# Mutating a nanobody against pyridoxamine 5'-phosphate oxidase

The target is pyridoxamine 5'-phosphate oxidase from Actinomycetes, possibly a single domain of it. The site is mostly helical, with charged and polar side chains beside a few hydrophobic ones.

Target sequence: MTEDEAWEFVARAHTGILTTLRADGAPVTLPMWFVVLGRAVYLSTPPRAAKLARVRRDPRAAFLVEAGRAWVDLRAVHVSGRLQVVDDDAARQQVRDLLDTKYAGFRLPPERLPAAVRAAYAERTVLRLDPQGRLLRWDNSRIRLAEPPAAPGPGSHSPTEH

Starting nanobody: EVQLVESGGGVVQPGGSLRLSCAASGFTFSIQAAYWYRQAAGIERELIASIRRDGSSAYVDSVKGRFTISRDNSENTMYLQMNSLRAEDTGLYYCAAAGGRMDNGQLRYPALYWGQGTLVTVSS

Structure prediction before any mutation:
Amino acid sequence: MTEDEAWEFVARAHTGILTTLRADGAPVTLPMWFVVLGRAVYLSTPPRAAKLARVRRDPRAAFLVEAGRAWVDLRAVHVSGRLQVVDDDAARQQVRDLLDTKYAGFRLPPERLPAAVRAAYAERTVLRLDPQGRLLRWDNSRIRLAEPPAAPGPGSHSPTEH
Amino acid sequence: EVQLVESGGGVVQPGGSLRLSCAASGFTFSIQAAYWYRQAAGIERELIASIRRDGSSAYVDSVKGRFTISRDNSENTMYLQMNSLRAEDTGLYYCAAAGGRMDNGQLRYPALYWGQGTLVTVSS
Repeated sequence: MTEDEAWEFVARAHTGILTTLRADGAPVTLPMWFVVLGRAVYLSTPPRAAKLARVRRDPRAAFLVEAGRAWVDLRAVHVSGRLQVVDDDAARQQVRDLLDTKYAGFRLPPERLPAAVRAAYAERTVLRLDPQGRLLRWDNSRIRLAEPPAAPGPGSHSPTEH
Repeated sequence: EVQLVESGGGVVQPGGSLRLSCAASGFTFSIQAAYWYRQAAGIERELIASIRRDGSSAYVDSVKGRFTISRDNSENTMYLQMNSLRAEDTGLYYCAAAGGRMDNGQLRYPALYWGQGTLVTVSS
């Protein structure tokens, strides 16, 4: 998997897994909705979420996207980097619009939500994960498998049982 | 094929005005949001303005009050009115639009489509 292929794989994924650090260094892992823009991951979170306090103390983070069920189909990309709050109004609007575009079909209509939930949702903080170092990537579909032994030719018997 | 074509760049004096246009064609879906970016020499391309289909807009602080983004959905065209131009506004100006692959009438994942850019030079 090339770097461009890895970013495309991340961009197409529905859910990613964000890891942030507690003060004692212990990891906290959470599922997140996200978009990719350029070579960065963008997320939103409520302004009082515990993950935001962790990020302000220690911006180191990781983001994992995975797919596949059978061993030959297993794929993943791991992005290590730093989280930053997006403070620019135009950049926040761009990210919110892209998130709304990606996830609109998976949300409830706003009128079905309690007013307090709608208010909390509208005030989400946008975070940017800037990669540091190389992406870690796996794609088992690219592993060259050994060919099975050749079948016996015509006229050969299979072992006996049915 | 999706295409974005900018026009309206040129040379102006400080304090002058220009209007940039961005014509979009070949989209298989409605453009929900469109953007202007600029790139000065030696600097990475930066987002400067955005506009949604409903006309709502946002700007970076360096252009607020001087630049106005607008769109004409009937002509599939976006504009950037630039007033009170400064030397630091010199650069390549790109339009961009959010798009992506549609599947079952729904955008699969967002991607930006880019124009080729139009040059704006502000010099005395």

Every structure and binding effect described here is computed, not measured. Residues are numbered sequentially along each chain, not by an antibody scheme. Each mutant is built on and compared with the template, the best design so far.

## Ala98Leu

Ala98, in the binder's CDR3 loop, only grazes the target's Leu98. What does a longer side chain do?

The mutant ranks better and becomes the template. The new leucine rests against target Asp97 and Leu98, probably filling space that alanine leaves empty. Binder Ala33 and Tyr35 also reach target Asp97, and binder Ala58 meets target Asp89.

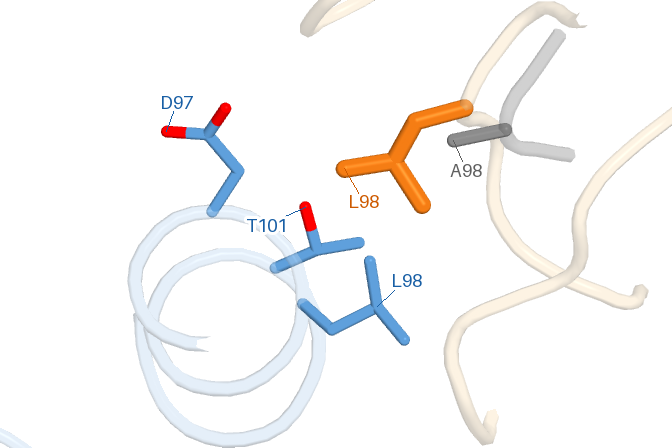
Ala98Leu beside target Asp97, Leu98 and Thr101, with the old side chain gray, the new one orange and target residues blue. Each close-up shows one of several predicted models, with close polar atoms joined by dashes; the discussion ignores those that don't recur across predictions.

## Gly99Asn, Tyr109Glu and Pro110Asn

In CDR3, Gly99 brushes target Thr101, Tyr109 lies against target Arg12, and Pro110 against target Leu98, Thr101 and Lys102. How do three polar replacements fare?

They are predicted to be tolerated, with no clear gain, so the template stays. Asn99 still brushes Thr101, Glu109 skims target Trp7, Glu8, Ala11, Val36 and Arg39, and Asn110 makes no lasting contact. A new backbone hydrogen bond from binder Ser56 to target Gln93 may offset the lost packing.

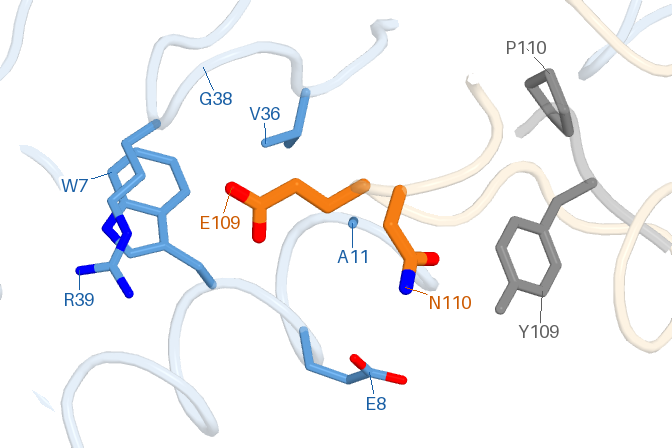
Tyr109Glu and Pro110Asn with target Trp7, Glu8, Ala11, Val36 and Arg39, the old binder overlaid on the new pose.

## Leu112Glu

Leu112 of CDR3 sits against Leu37 on a target strand. Can glutamate take its place?

Predicted binding is far weaker, and no reliable pose emerges. The likely cost is trading a hydrophobic contact for a charge that must shed water beside a leucine.

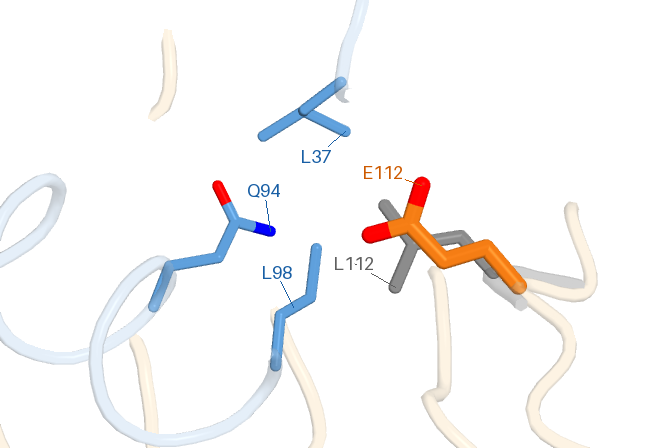
Leu112Glu laid onto the template's pose, with target Leu37, Gln94 and Leu98.

## Tyr35Thr

Tyr35 of CDR1 leans on target Gln94 and hydrogen-bonds to target Asp97. Will a smaller hydroxyl-bearing residue serve?

The mutant ranks far worse and cannot be placed with confidence. Threonine is probably too short to cover Gln94 or reach Asp97.

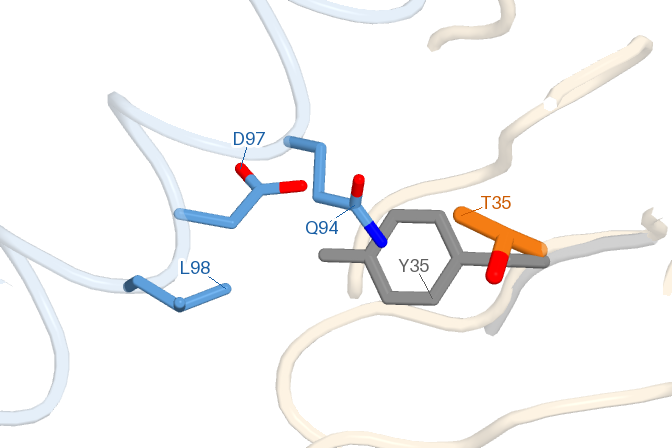
Tyr35Thr laid onto the template's pose, with target Gln94, Asp97 and Leu98.

## Tyr35Asn

Can an amide take over the same tyrosine's contacts with target Gln94 and Asp97?

This mutation is predicted to be severely damaging too, again leaving the pose uncertain. Both replacements can form hydrogen bonds, which suggests that the ring's reach and surface matter.

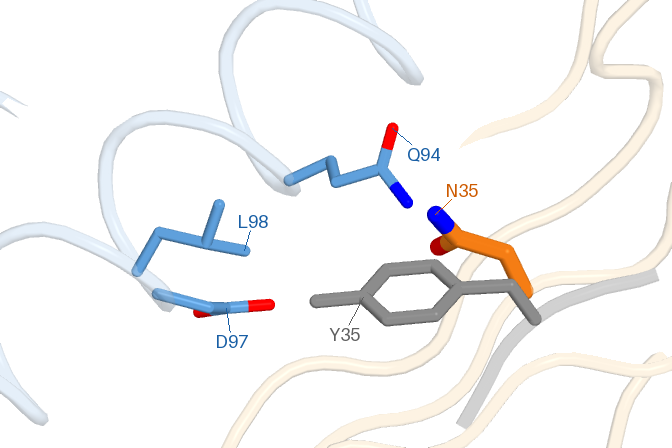
Tyr35Asn laid onto the template's pose, with target Gln94, Asp97 and Leu98.

## Pro110His

Pro110 of CDR3 nestles among target Leu98, Thr101 and Lys102. What happens with a different ring?

Predicted binding is much weaker, with no dependable pose. Since asparagine here is tolerated alongside other mutations, histidine's bulk is a likelier cause than the loss of proline itself.

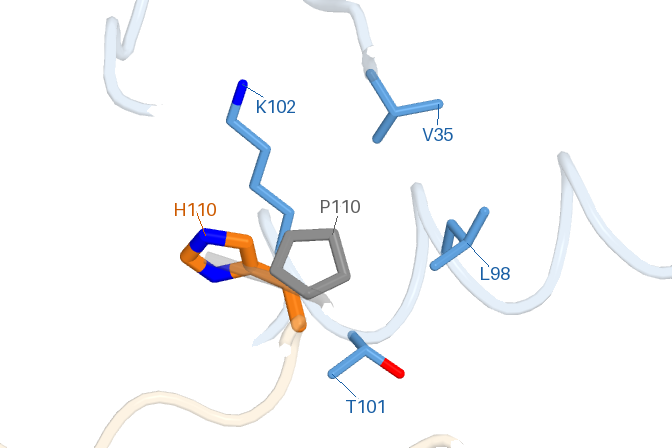
Pro110His with target Val35, Leu98, Thr101 and Lys102.

## Arg108Val

Arg108 of CDR3 makes only glancing contact with target Lys102. What follows from making it small and nonpolar?

The mutation is predicted to be advantageous and joins the template. Val108 settles against target Arg12, while binder Leu107 gains packing with target Thr101, and binder Tyr109 with target Glu8 and Ala11. Removing a positive charge near the target's Lys102 and Arg12 may let the loop sit closer.

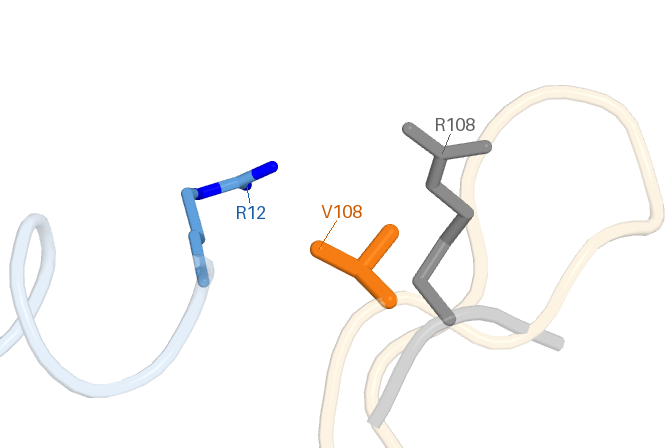
Arg108Val beside target Arg12.

## Ser57Thr

Ser57 of CDR2 has no persistent contact with the target. Does an added methyl group matter?

Predicted binding is stronger, and the mutation is carried forward. Thr57 makes no steady contact either, but its neighbor Ala58 now rests on target Gln93. The branched side chain may steady this segment, an indirect effect that the contacts cannot confirm.

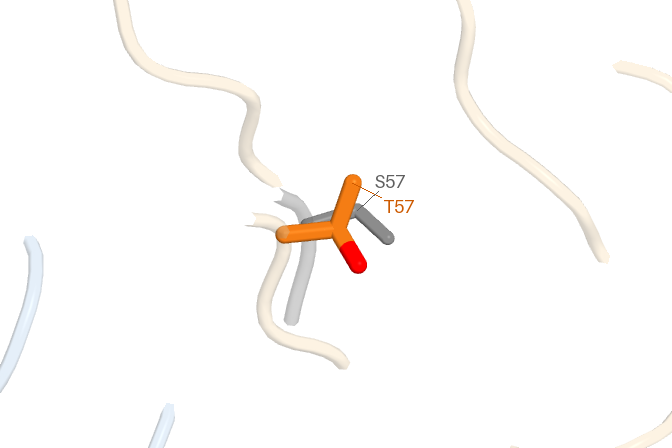
Ser57Thr, with no target residue near enough to draw.

## Asp103Glu

Asp103 of CDR3 forms a salt bridge with target Arg12. What if the same charge sits one methylene farther out?

The mutant ranks far worse and yields no trustworthy pose. Glutamate can also pair with arginine, so the contacts do not explain the drop.

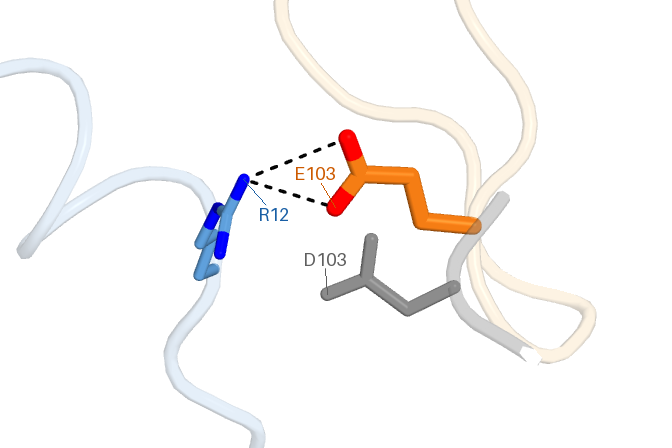
Asp103Glu beside target Arg12.

## Gly100Asp, Asp103Glu and Ala111Ile

Of these CDR3 residues, only Asp103 steadily engages the target, at Arg12. How does the combination perform?

It is predicted to be very damaging. Yet Glu103 keeps the salt bridge, Asp100 grazes target Thr101, and binder Leu107 gains contact with target Lys102, while Ile111 finds no steady partner. Strain within the loop is possible, but no single mutation can be blamed.

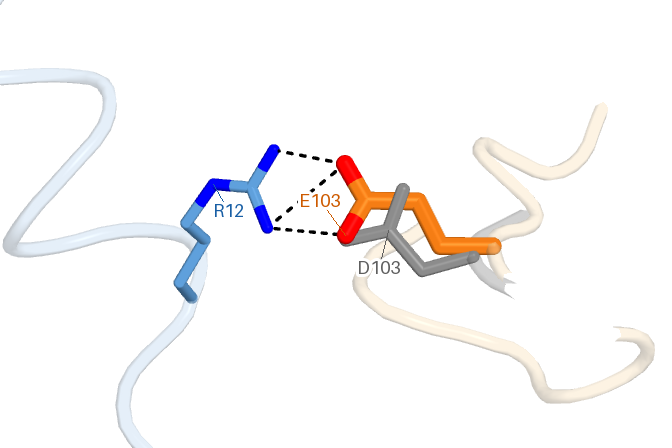
Asp103Glu in the triple mutant, with target Arg12.

## Gly100Asp

Gly100 of CDR3 has no stable partner on the target. What does aspartate do here by itself?

Predicted binding is far weaker, and the pose is unresolved. The loop may need glycine's flexibility or small size, which could also account for the preceding result.

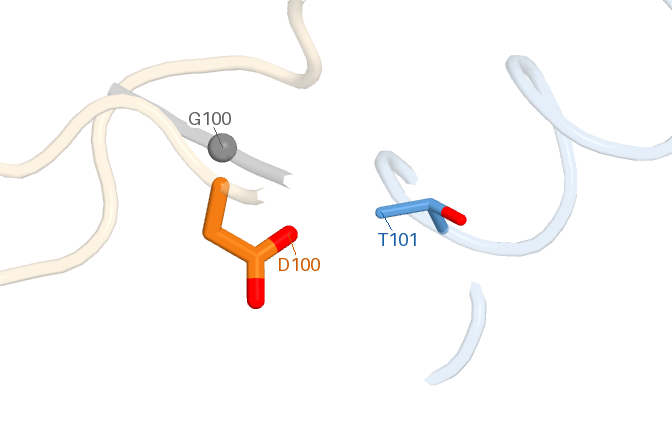
Gly100Asp near target Thr101.

## Arg52Lys

Arg52 of CDR2 lies along target Gln93 and Asp97, forming a salt bridge with the latter. Is lysine equivalent?

The mutant ranks much worse, with no convincing placement. Charge alone seems insufficient: arginine's flat guanidinium group offers packing and paired hydrogen bonds that lysine cannot readily match.

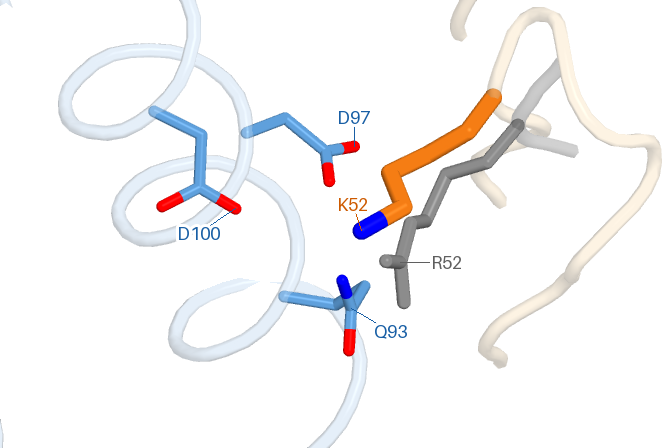
Arg52Lys with target Gln93, Asp97 and Asp100.

## Arg101Lys

Arg101 of CDR3 forms a salt bridge with target Glu8, close to the like-charged target Arg12. How does the same swap fare here?

It is predicted to be tolerated, ranking about level, and the template is unchanged. Lys101 stays near Arg12 but lacks the bridge. Binder Phe29 gains contact with target Thr101 as binder Ala58 leaves target Gln93, so gains and losses may cancel.

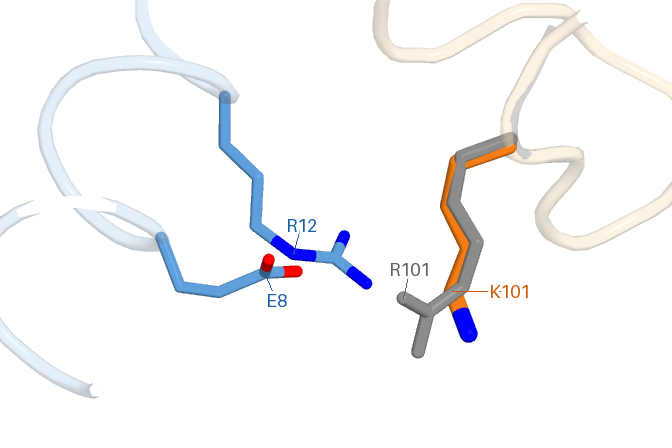
Arg101Lys with target Glu8 and Arg12.

## Ser30Pro, Gly100Asp and Asp103Glu

Ser30 of CDR1 and Gly100 of CDR3 lack steady target contacts, while Asp103 pairs with target Arg12. What comes of changing all three?

Predicted binding is much weaker. Pro30 makes no lasting contact, Asp100 brushes target Thr101, and Glu103 holds the bridge, but binder Leu107 loses its packing with Thr101. Gly100Asp is a plausible contributor, since every mutant carrying it ranks far worse, though it is not isolated here.

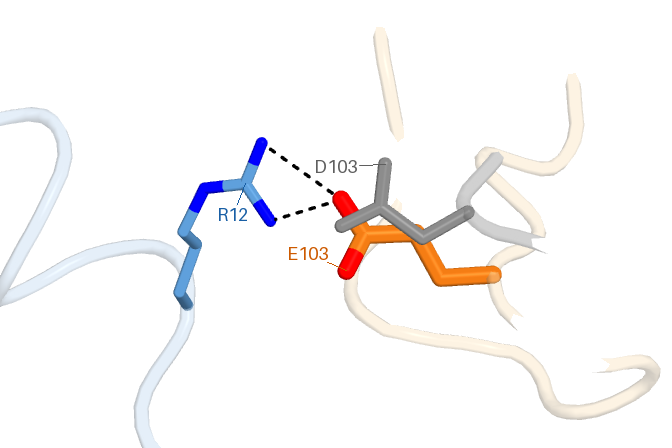
Asp103Glu in this combination, beside target Arg12.

## Tyr59Ala, Leu107Phe and Tyr109Arg

Tyr59 of CDR2 skims target Ala90. In CDR3, Leu107 rests on target Thr101, and Tyr109 covers target Glu8, Ala11 and Arg12, hydrogen-bonding to Glu8. What is the effect of replacing them together?

The mutant ranks far worse, without a reliable pose. Arg109 might be repelled by target Arg12, or Phe107 might crowd the helix, but these effects cannot be separated from the loss of Tyr59.

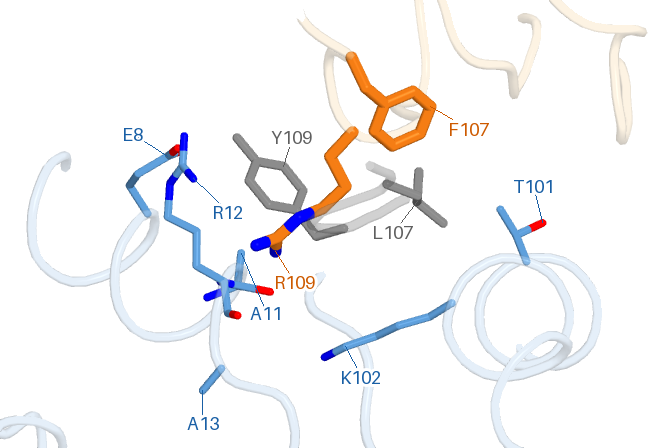
Tyr109Arg and Leu107Phe laid onto the template's pose, with target Glu8, Ala11, Arg12, Thr101 and Lys102.

## Arg101Lys, Met102Tyr and Asp103Glu

In CDR3, Arg101 pairs with target Glu8 and Asp103 with target Arg12, while Met102 has no steady contact. How does rewriting this stretch turn out?

Predicted binding is stronger, making this the template. Lys101 and Glu103 keep both salt bridges, with Lys101 still near Arg12, and Tyr102 has no lasting target contact. Elsewhere, binder Leu47 meets target Ala91, binder Ala58 meets target Asp89, and binder Ser50 hydrogen-bonds to target Gln93. Alone, Arg101Lys ranks level and Asp103Glu far worse, so the gain presumably comes from Tyr102 or from the three jointly reshaping the loop.

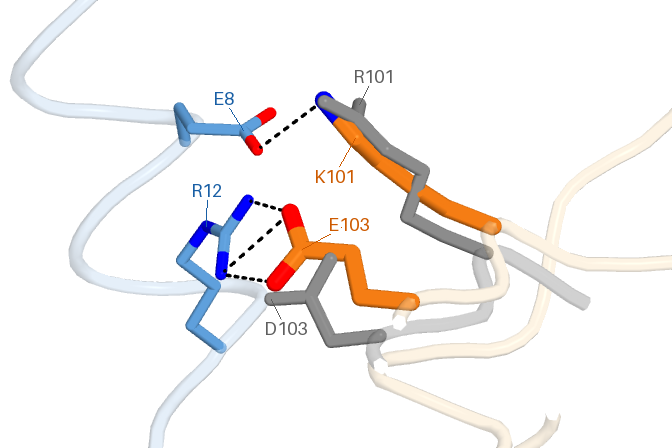
Arg101Lys and Asp103Glu with target Glu8 and Arg12.

## Ala111Tyr

Ala111 of CDR3 does not steadily touch the target. What does a large aromatic residue do here?

The mutant ranks worse and is set aside. Tyr111 gains no steady contact, binder Ser50 loses its hydrogen bond to target Gln93, and binder Ala58 leaves target Asp89 and Gln93. The added bulk may shift how the nanobody sits.

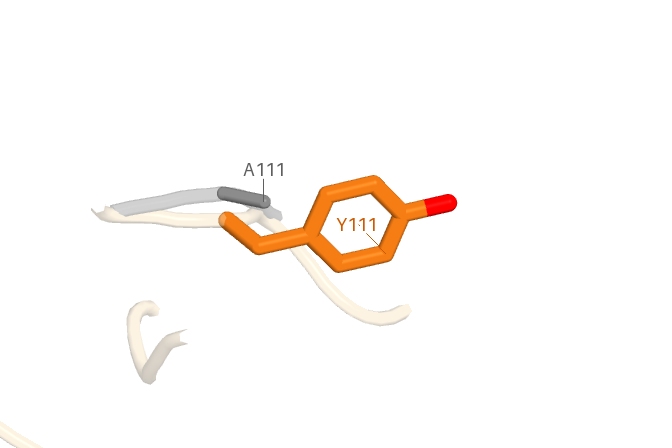
Ala111Tyr, with no target residue near enough to draw.

## The resulting design

The best design overall carries Ser57Thr, Ala98Leu, Arg101Lys, Met102Tyr, Asp103Glu and Arg108Val. It ranks far better than the start, and its interface is predicted with confidence.

Final sequence: EVQLVESGGGVVQPGGSLRLSCAASGFTFSIQAAYWYRQAAGIERELIASIRRDGSTAYVDSVKGRFTISRDNSENTMYLQMNSLRAEDTGLYYCAALGGKYENGQLVYPALYWGQGTLVTVSS

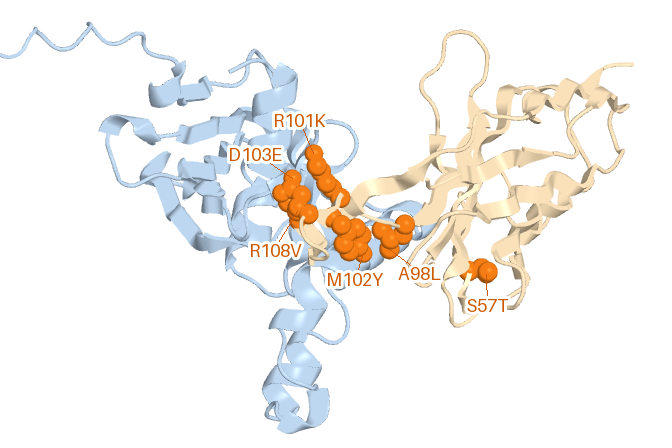
The final complex, with the target pale blue, the binder pale orange and side chains that differ from the start as orange spheres.

## What this target wants from a binder

Around target Gln93, Gln94, Asp97 and Leu98, the predictions favor side chains with reach and packing surface: tyrosine at binder position 35, arginine at 52 and leucine at 98. They also favor hydrophobic Leu112 opposite target Leu37, and threonine at 57, apparently as indirect support. Binder Tyr37, Leu47, Ser50, Ala58 and Lys64 add contacts but are untested.

Near target Glu8 and Arg12, the favored CDR3 has a positive residue at 101, a negative one at 103 and nonpolar valine at 108. Glu103 appears in an improved design only with Lys101 and Tyr102. Binder Leu107, Tyr109 and Pro110 supply packing, although the last two are replaceable in one combination.

The predictions argue against short polar residues at binder position 35, lysine at 52, aspartate at 100, histidine at 110, tyrosine at 111 and glutamate at 112. They also call for care with swaps that keep the charge and with residues that make no contact, since either can change predicted binding sharply.